Substitutions in a nanobody against an anti-sigma factor antagonist

The binder covers a largely hydrophobic patch of helices and adjoining loops on its target, an anti-sigma factor antagonist from Candidatus Omnitrophota. All structures here are computed, so read every effect on binding as a prediction rather than a measurement.

Target sequence: MHVAITEHSGVTVINIKGDIDINNSPEMKKFFDQVVREKRDKVLINLELVDYVDSSGLATLVEIYKKLRVYGGKLKLAKLSLKVKGLFEITKLNKLFDIVETESELYNFS

Starting nanobody: QVQLVETGGGLVQPGGSLRLSCTASGFSIRYSIATWYRQAPGKQRELVAVIINEGSMINYTDSVRGRFTISRDNTKNMVYLQMNSLKPEDTAVYYCNVYGLDSWGQGTQVTVSS

Here is the predicted structure of the unmutated complex.
């Protein structure tokens, strides 16, 4: 798993490549905690290169969602693969997260 | 190597109850997202229930909500489906699975008939 944090139009973008599971979600959490510690108000997690997420990975995503809400930060999840999108649908996590697909949606947090 | 074995099916009258068990071997279900599916004759396999962790983050298809309860015991490597108030429409082969696994067990037959 690889994580890169970039900036685009005032949005903090967390780019993740590879599977998210118990073996690497603690590393991903370190990057998430950095973003929260810096009090970033607009966060986009790019999941385009993620094909698998286990229960540990889902819990870590719910955690940053909750932590951002504490100080009014906003979270989007972007570009879910068909497999990951199916997971979010059966678990109903697609109703918790703001999930976006198109370029016009990615950086408009208003 | 990797196996999911469903048990607990049977013949039951409408309004009855059954508890299905799923035993996993060759991997730990602790971090898996566990599911129950069912397939009636001539129909596609459909989702019944999903459980992400013990006691929370659980969802059901609408037709079974309030009647069926999914649960798991990570120490026994088992997933369960308690089925109450059974209806003839619940007649199907029931399968457990985990998200990301491409193979299926034999399933267990549930038949609800008077």
């Amino acid at each position: 798993m690889h994580v890169a944090i970039t900036e685009h139009s005032g949005v903090t973008v967390i780019n993740i490549k590879g599977d998210i599971d118990i073996n690497n979600s603690p590393e991903m959490k370190k990057f998430f905690d950095q973003v929260v510690r810096e009090k970033r108000d607009k966060v986009l997690i790019n999941l385009e290169l993620v094909d698998y997420v286990d229960s540990s990975g889902l819990a870590t995503l719910v955690e940053i969602y909750k932590k951002l809400r504490v100080y009014g930060g906003k979270l989007k999840l972007a570009k879910l693969s068909l497999k990951v999108k199916g997971l979010f649908e059966i678990t109903k996590l697609n109703k918790l997260f703001d999930i976006v697909e198109t370029e016009s949606e990615l950086y408009n947090f208003s | 190597q990797v196996q999911l074995v469903e048990t607990g099916g049977g013949l039951v009258q409408p309004g009855g109850s059954l508890r299905l068990s799923c035993t996993a071997s060759g991997f730990s279900i602790r971090y898996s997202i566990a599911t129950w599916y069912r397939q009636a004759p001539g129909k596609q396999r459909e989702l019944v229930a999903v459980i992400i962790n013990e006691g929370s983050m659980i969802n059901y298809t609408d037709s079974v909500r309030g009647r069926f309860t999914i649960s798991r015991d990570n120490t026994k490597n088992m997933v369960y489906l308690q089925m109450n108030s059974l209806k003839p429409e619940d007649t199907a082969v029931y399968y457990c699975n985990v998200y990301g696994l491409d193979s299926w067990g034999q399933g267990t037959q549930v038949t609800v008939s008077s």

Residues are numbered sequentially along each chain, not by an antibody scheme. Every substitution is in the binder. Each trial is made from and compared with the parent, meaning the best design up to that point.

1. Would you keep the Y31Q variant or drop it? Result: Drop it; predicted binding suffers. In the parent, Y31 of CDR1 rests against the target's I22, and its backbone hydrogen-bonds with the target's S55. With glutamine, the model cannot place the binder reliably. Glutamine has the same backbone atoms, so the loss probably lies in the ring, which suits a hydrophobic neighbor and may hold the loop in position.

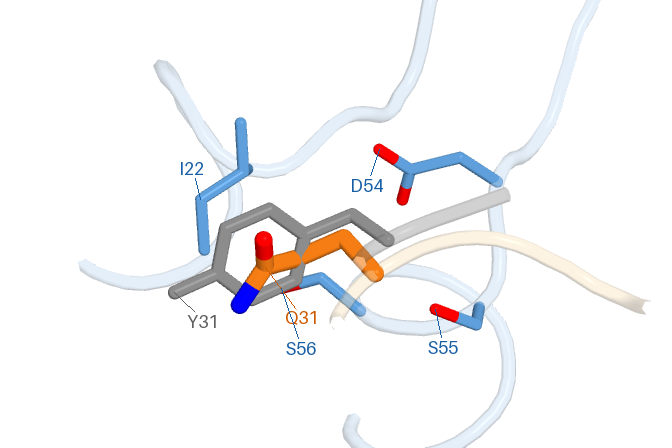
Y31Q near the target's I22, D54, S55 and S56, with the old side chain gray, the new one orange and target residues blue. Here and below, any dashes link polar atoms that lie close in one sampled model; the description keeps to bonds found in a majority of the models.

2. Would the Y99W variant bind the target more weakly than the parent, or more strongly? Result: More strongly, by prediction. Y99 in CDR3 lies against the target's Y52, K83 and L87 and hydrogen-bonds to the K83 backbone. Tryptophan gives up that bond but keeps those neighbors and also reaches the target's V53 and V84. The broader nonpolar surface seems to outweigh the lost bond. Y99W is carried forward.

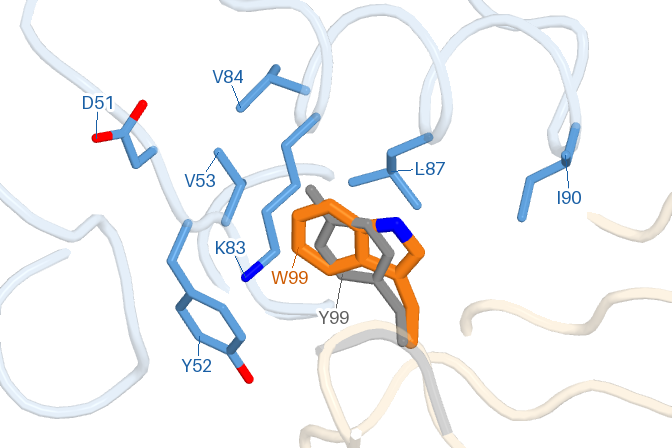
Y99W among the target's Y52, V53, K83, V84 and L87.

3. Does I52Y disrupt the binder's association with the target? Result: Yes, predicted association is severely disrupted. The binder's I52, in CDR2, nestles against the target's S55, L58 and T91. The tyrosine variant has no dependable docked position, which suggests that a long, rigid ring is too large for this space.

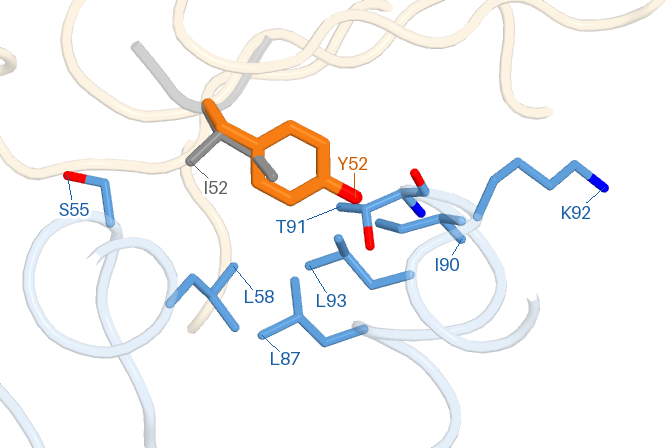
I52Y overlaid on the parent's pose, near the target's S55, L58 and T91.

4. Would you keep N53A or drop it? Result: Drop it; modeled binding weakens. Neither asparagine nor alanine at this CDR2 position makes lasting contact with the target, so contacts do not explain the loss. The asparagine may help shape its own loop.

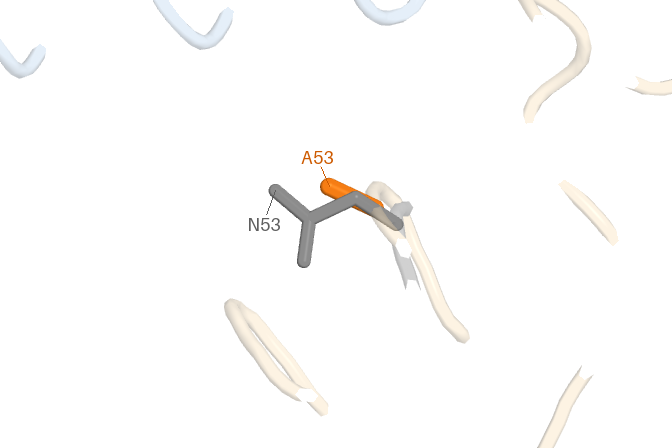
N53A, with no target residue close enough to be drawn.

5. Would the N59S variant bind more weakly than the parent, or more strongly? Result: More weakly, the model suggests. N59 in CDR2 hydrogen-bonds to the backbone of the target's I90 and leans on T91 and K92. The shorter serine keeps the bond and K92 but loses T91. Meanwhile the binder's W99 trades the target's Y52 and V53 for G86 and I90. Asparagine's extra reach may help seat the whole interface.

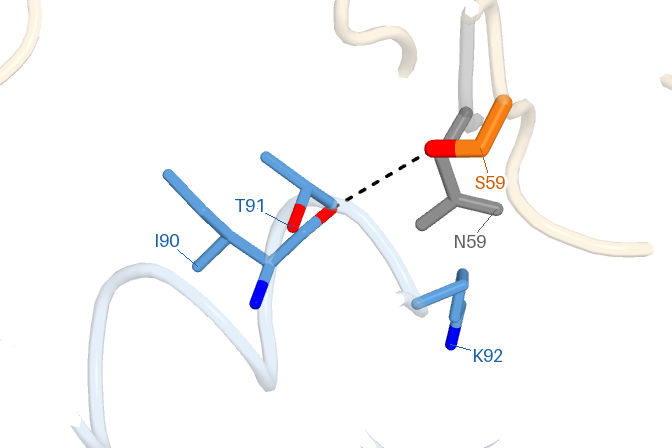
N59S beside the target's I90, T91 and K92.

6. Does S32R + M57G + D102G disrupt association with the target? Result: Yes, and the predicted loss is large. In the parent, S32 in CDR1 only grazes the target's S55, M57 in CDR2 rests on the target's L93, and D102 in CDR3 has no stable target partner. The variant cannot be docked with confidence. Glycine removes the side chain that meets L93, but this trial alone cannot assign blame.

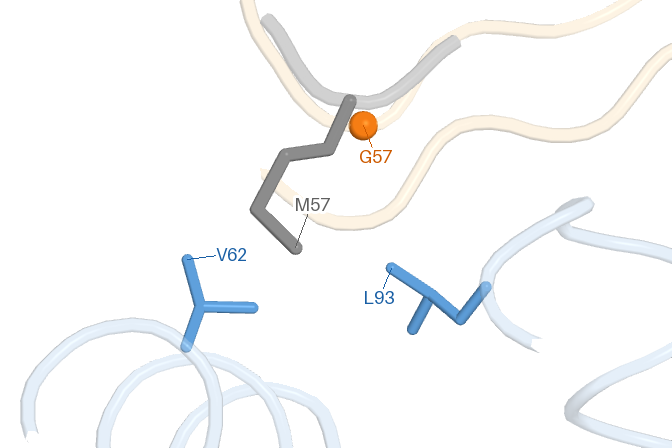
M57G overlaid on the parent's pose, near the target's V62 and L93.

7. Would you keep I52V or drop it? Result: Keep it; predicted binding improves. Valine is one carbon smaller than isoleucine and meets the same target residues, S55, L58 and T91, so contacts alone do not explain the gain. Together with the tyrosine result, it suggests a tight space where a compact hydrophobic side chain fits most easily. I52V joins Y99W in the parent.

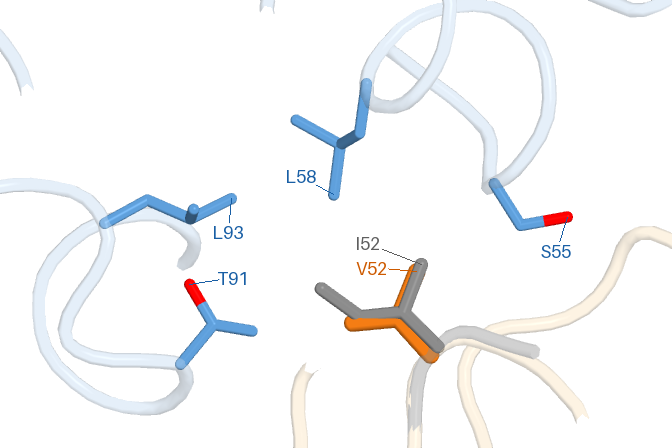
I52V near the target's S55, L58, T91 and L93.

8. Would the M57G variant bind more weakly than the parent, or more strongly? Result: Far more weakly, by prediction. Without the methionine side chain, the contact with the target's L93 disappears. The binder's N59 also loses its hydrogen bond to the target's I90 backbone and its contact with T91. Methionine thus appears to steady this stretch of CDR2, and flexible glycine may loosen it further.

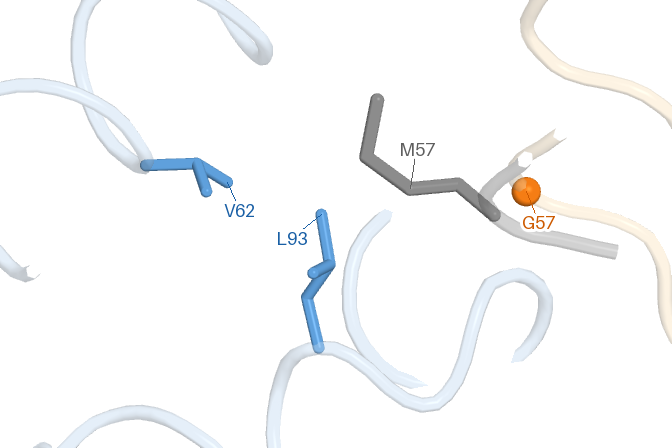
M57G near the target's V62 and L93.

9. Does S32R + N53A + M57G disrupt association with the target? Result: Yes, modeled association falls sharply. In the parent, S32 skims the target's S55, N53 has no lasting partner and M57 meets the target's L93; the variant finds no reliable placement. N53A and M57G have each lowered predicted binding alone, so the outcome says little about S32R.

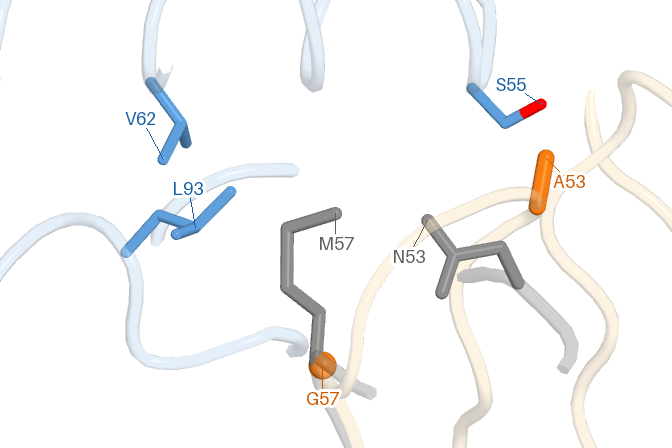
M57G and N53A overlaid on the parent's pose, with the target's S55, V62 and L93.

10. Would you keep S32R + M57G + D102G or drop it, now that the parent carries V52? Result: Drop it; predicted binding suffers badly. As in trial 6, the binder's position becomes uncertain, and the side chain that meets the target's L93 is gone. Valine does not rescue the combination, and trial 8 suggests that M57G could be enough to cause the loss.

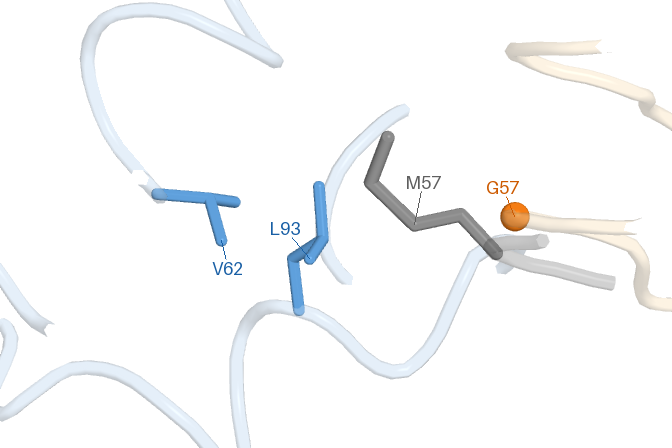
M57G with the target's V62 and L93.

11. Would the M57I variant bind more weakly than the parent, or more strongly? Result: Much more weakly, in the model. Isoleucine still touches the target's L93, so the contacts leave this drop unexplained. Hydrophobic character is apparently not enough: methionine is long and flexible, while isoleucine branches next to the backbone and may fit awkwardly.

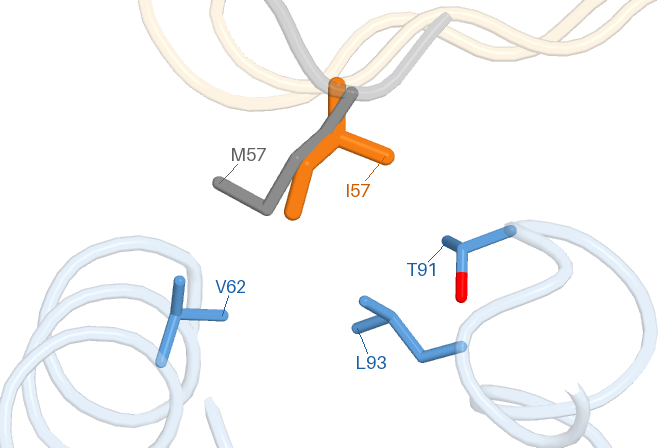
M57I near the target's V62, T91 and L93.

12. Does W99I disrupt association with the target? Result: Yes, the predicted disruption is severe. In this parent, W99 spreads across the target's Y52, K83 and L87. With isoleucine, no trustworthy complex emerges. Tyrosine and tryptophan both support docking, so this site probably calls for a broad aromatic face that a smaller aliphatic side chain cannot supply.

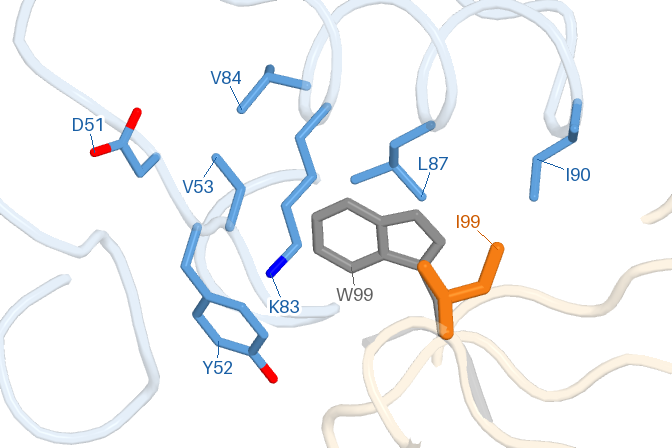
W99I overlaid on the parent's pose, near the target's Y52, K83 and L87.

13. Would you keep D102G or drop it? Result: Either way; predicted binding hardly shifts. Neither aspartate nor glycine at this CDR3 position holds a contact with the target, which fits the charge being dispensable here. The parent stays as it is.

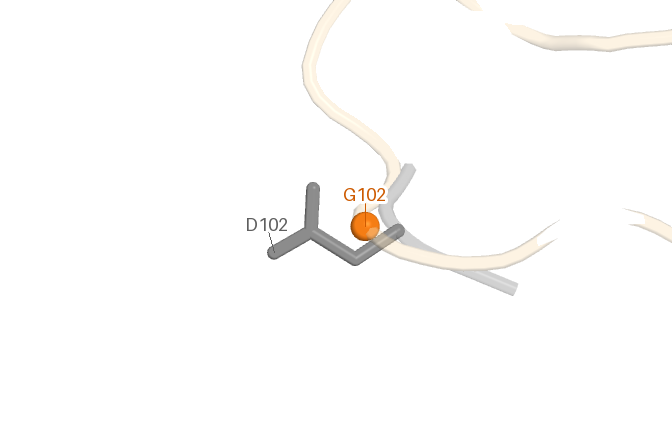
D102G, with no target residue within drawing range.

14. Would the I33P variant bind more weakly than the parent, or more strongly? Result: Far more weakly, the model indicates. I33 in CDR1 sits amid the target's D54, S55, L58 and L87, bridging two helices. The proline variant has no well-defined binding position. Proline has less reach and restricts the backbone, so it may both leave a gap and distort the loop.

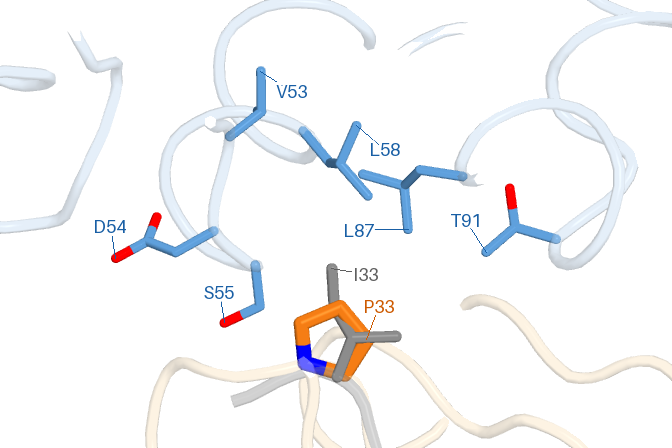
I33P overlaid on the parent's pose, among the target's D54, S55, L58 and L87.

15. Does N59L disrupt association with the target? Result: Yes, computed association is greatly reduced. Leucine is close to asparagine in size, but its side chain cannot hydrogen-bond to the target's I90 backbone, and the model no longer settles on a complex. Serine keeps that bond and costs less, which suggests that polarity matters here as well as reach.

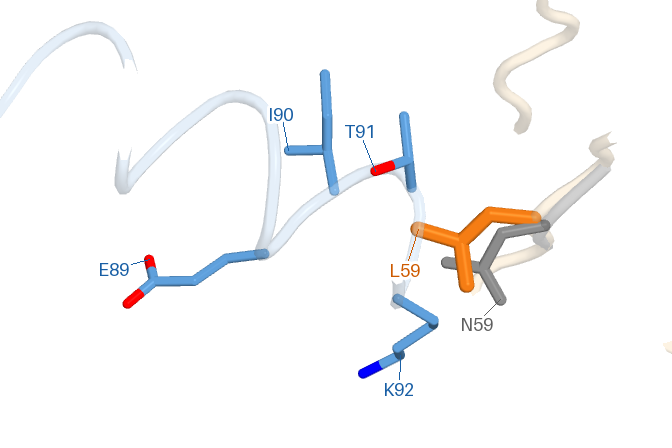
N59L overlaid on the parent's pose, beside the target's I90, T91 and K92.

16. Would you keep S32R + A34L + D102G or drop it? Result: Keep it; predicted binding improves. R32 brushes the target's Y52 as well as the S55 that serine grazed. Binder positions 34, in CDR1, and 102 make no lasting target contact before or after. Such faint changes do not explain the gain. D102G alone is about neutral, but S32R and A34L are never tested singly, so neither can take the credit. All three are carried forward.

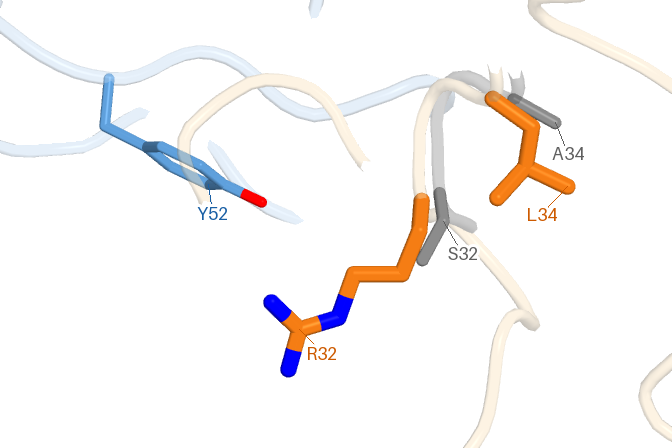
S32R and A34L with the target's Y52.

17. Would the I33F variant bind more weakly than the parent, or more strongly? Result: Much more weakly, by prediction. Isoleucine fits among the target's D54, S55, L58 and L87, whereas phenylalanine leaves the docking uncertain. Its ring probably crowds the site. With proline also poorly tolerated, this position seems to depend on isoleucine's size and shape.

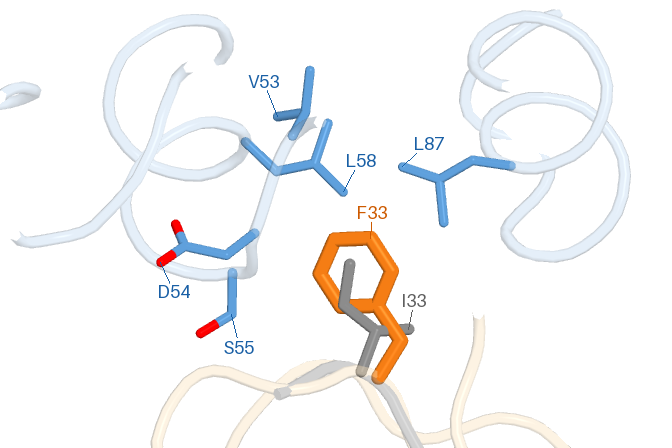
I33F near the target's V53, D54, S55, L58 and L87.

The best design overall comes from trial 16 and carries S32R + A34L + I52V + Y99W + D102G. It is predicted to bind far better than the starting nanobody, and its interface is modeled with confidence.

Final design: QVQLVETGGGLVQPGGSLRLSCTASGFSIRYRILTWYRQAPGKQRELVAVIVNEGSMINYTDSVRGRFTISRDNTKNMVYLQMNSLKPEDTAVYYCNVWGLGSWGQGTQVTVSS

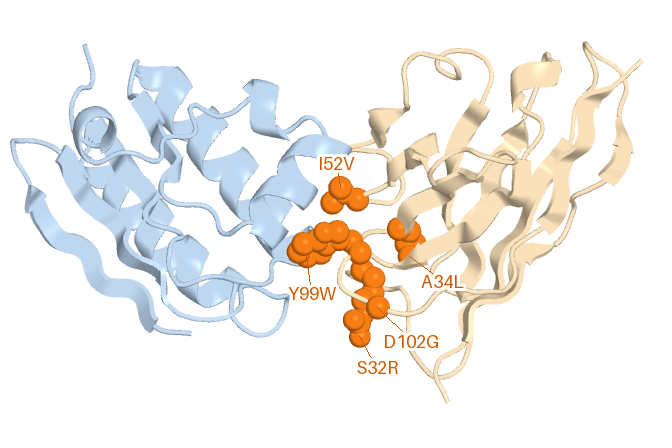
The whole final complex, with the target pale blue, the binder pale orange and side chains that differ from the start as orange spheres.

What does this target want from a binder? The predictions favor hydrophobic side chains matched closely to the space available. Aromatic rings suit binder position 31, against the target's I22, and position 99, where tryptophan does best across the target's Y52, K83 and L87. Between them, around the target's S55 and L58, the preference is for branched aliphatic residues: isoleucine at binder position 33 and valine at 52.

Near the target's I90 to L93, the predictions favor a flexible methionine at binder position 57 and an asparagine at 59 that can hydrogen-bond to the I90 backbone. The binder's framework L47 and CDR2 V50 also contact the target's I90, though neither is varied. The binder's N53 is worth retaining despite its lack of contacts, and R32, L34 and G102 are supported as a set.

The models argue against rings at binder positions 33 and 52, proline at 33, glutamine at 31, isoleucine at 99, glycine or isoleucine at 57, and serine or especially leucine at 59.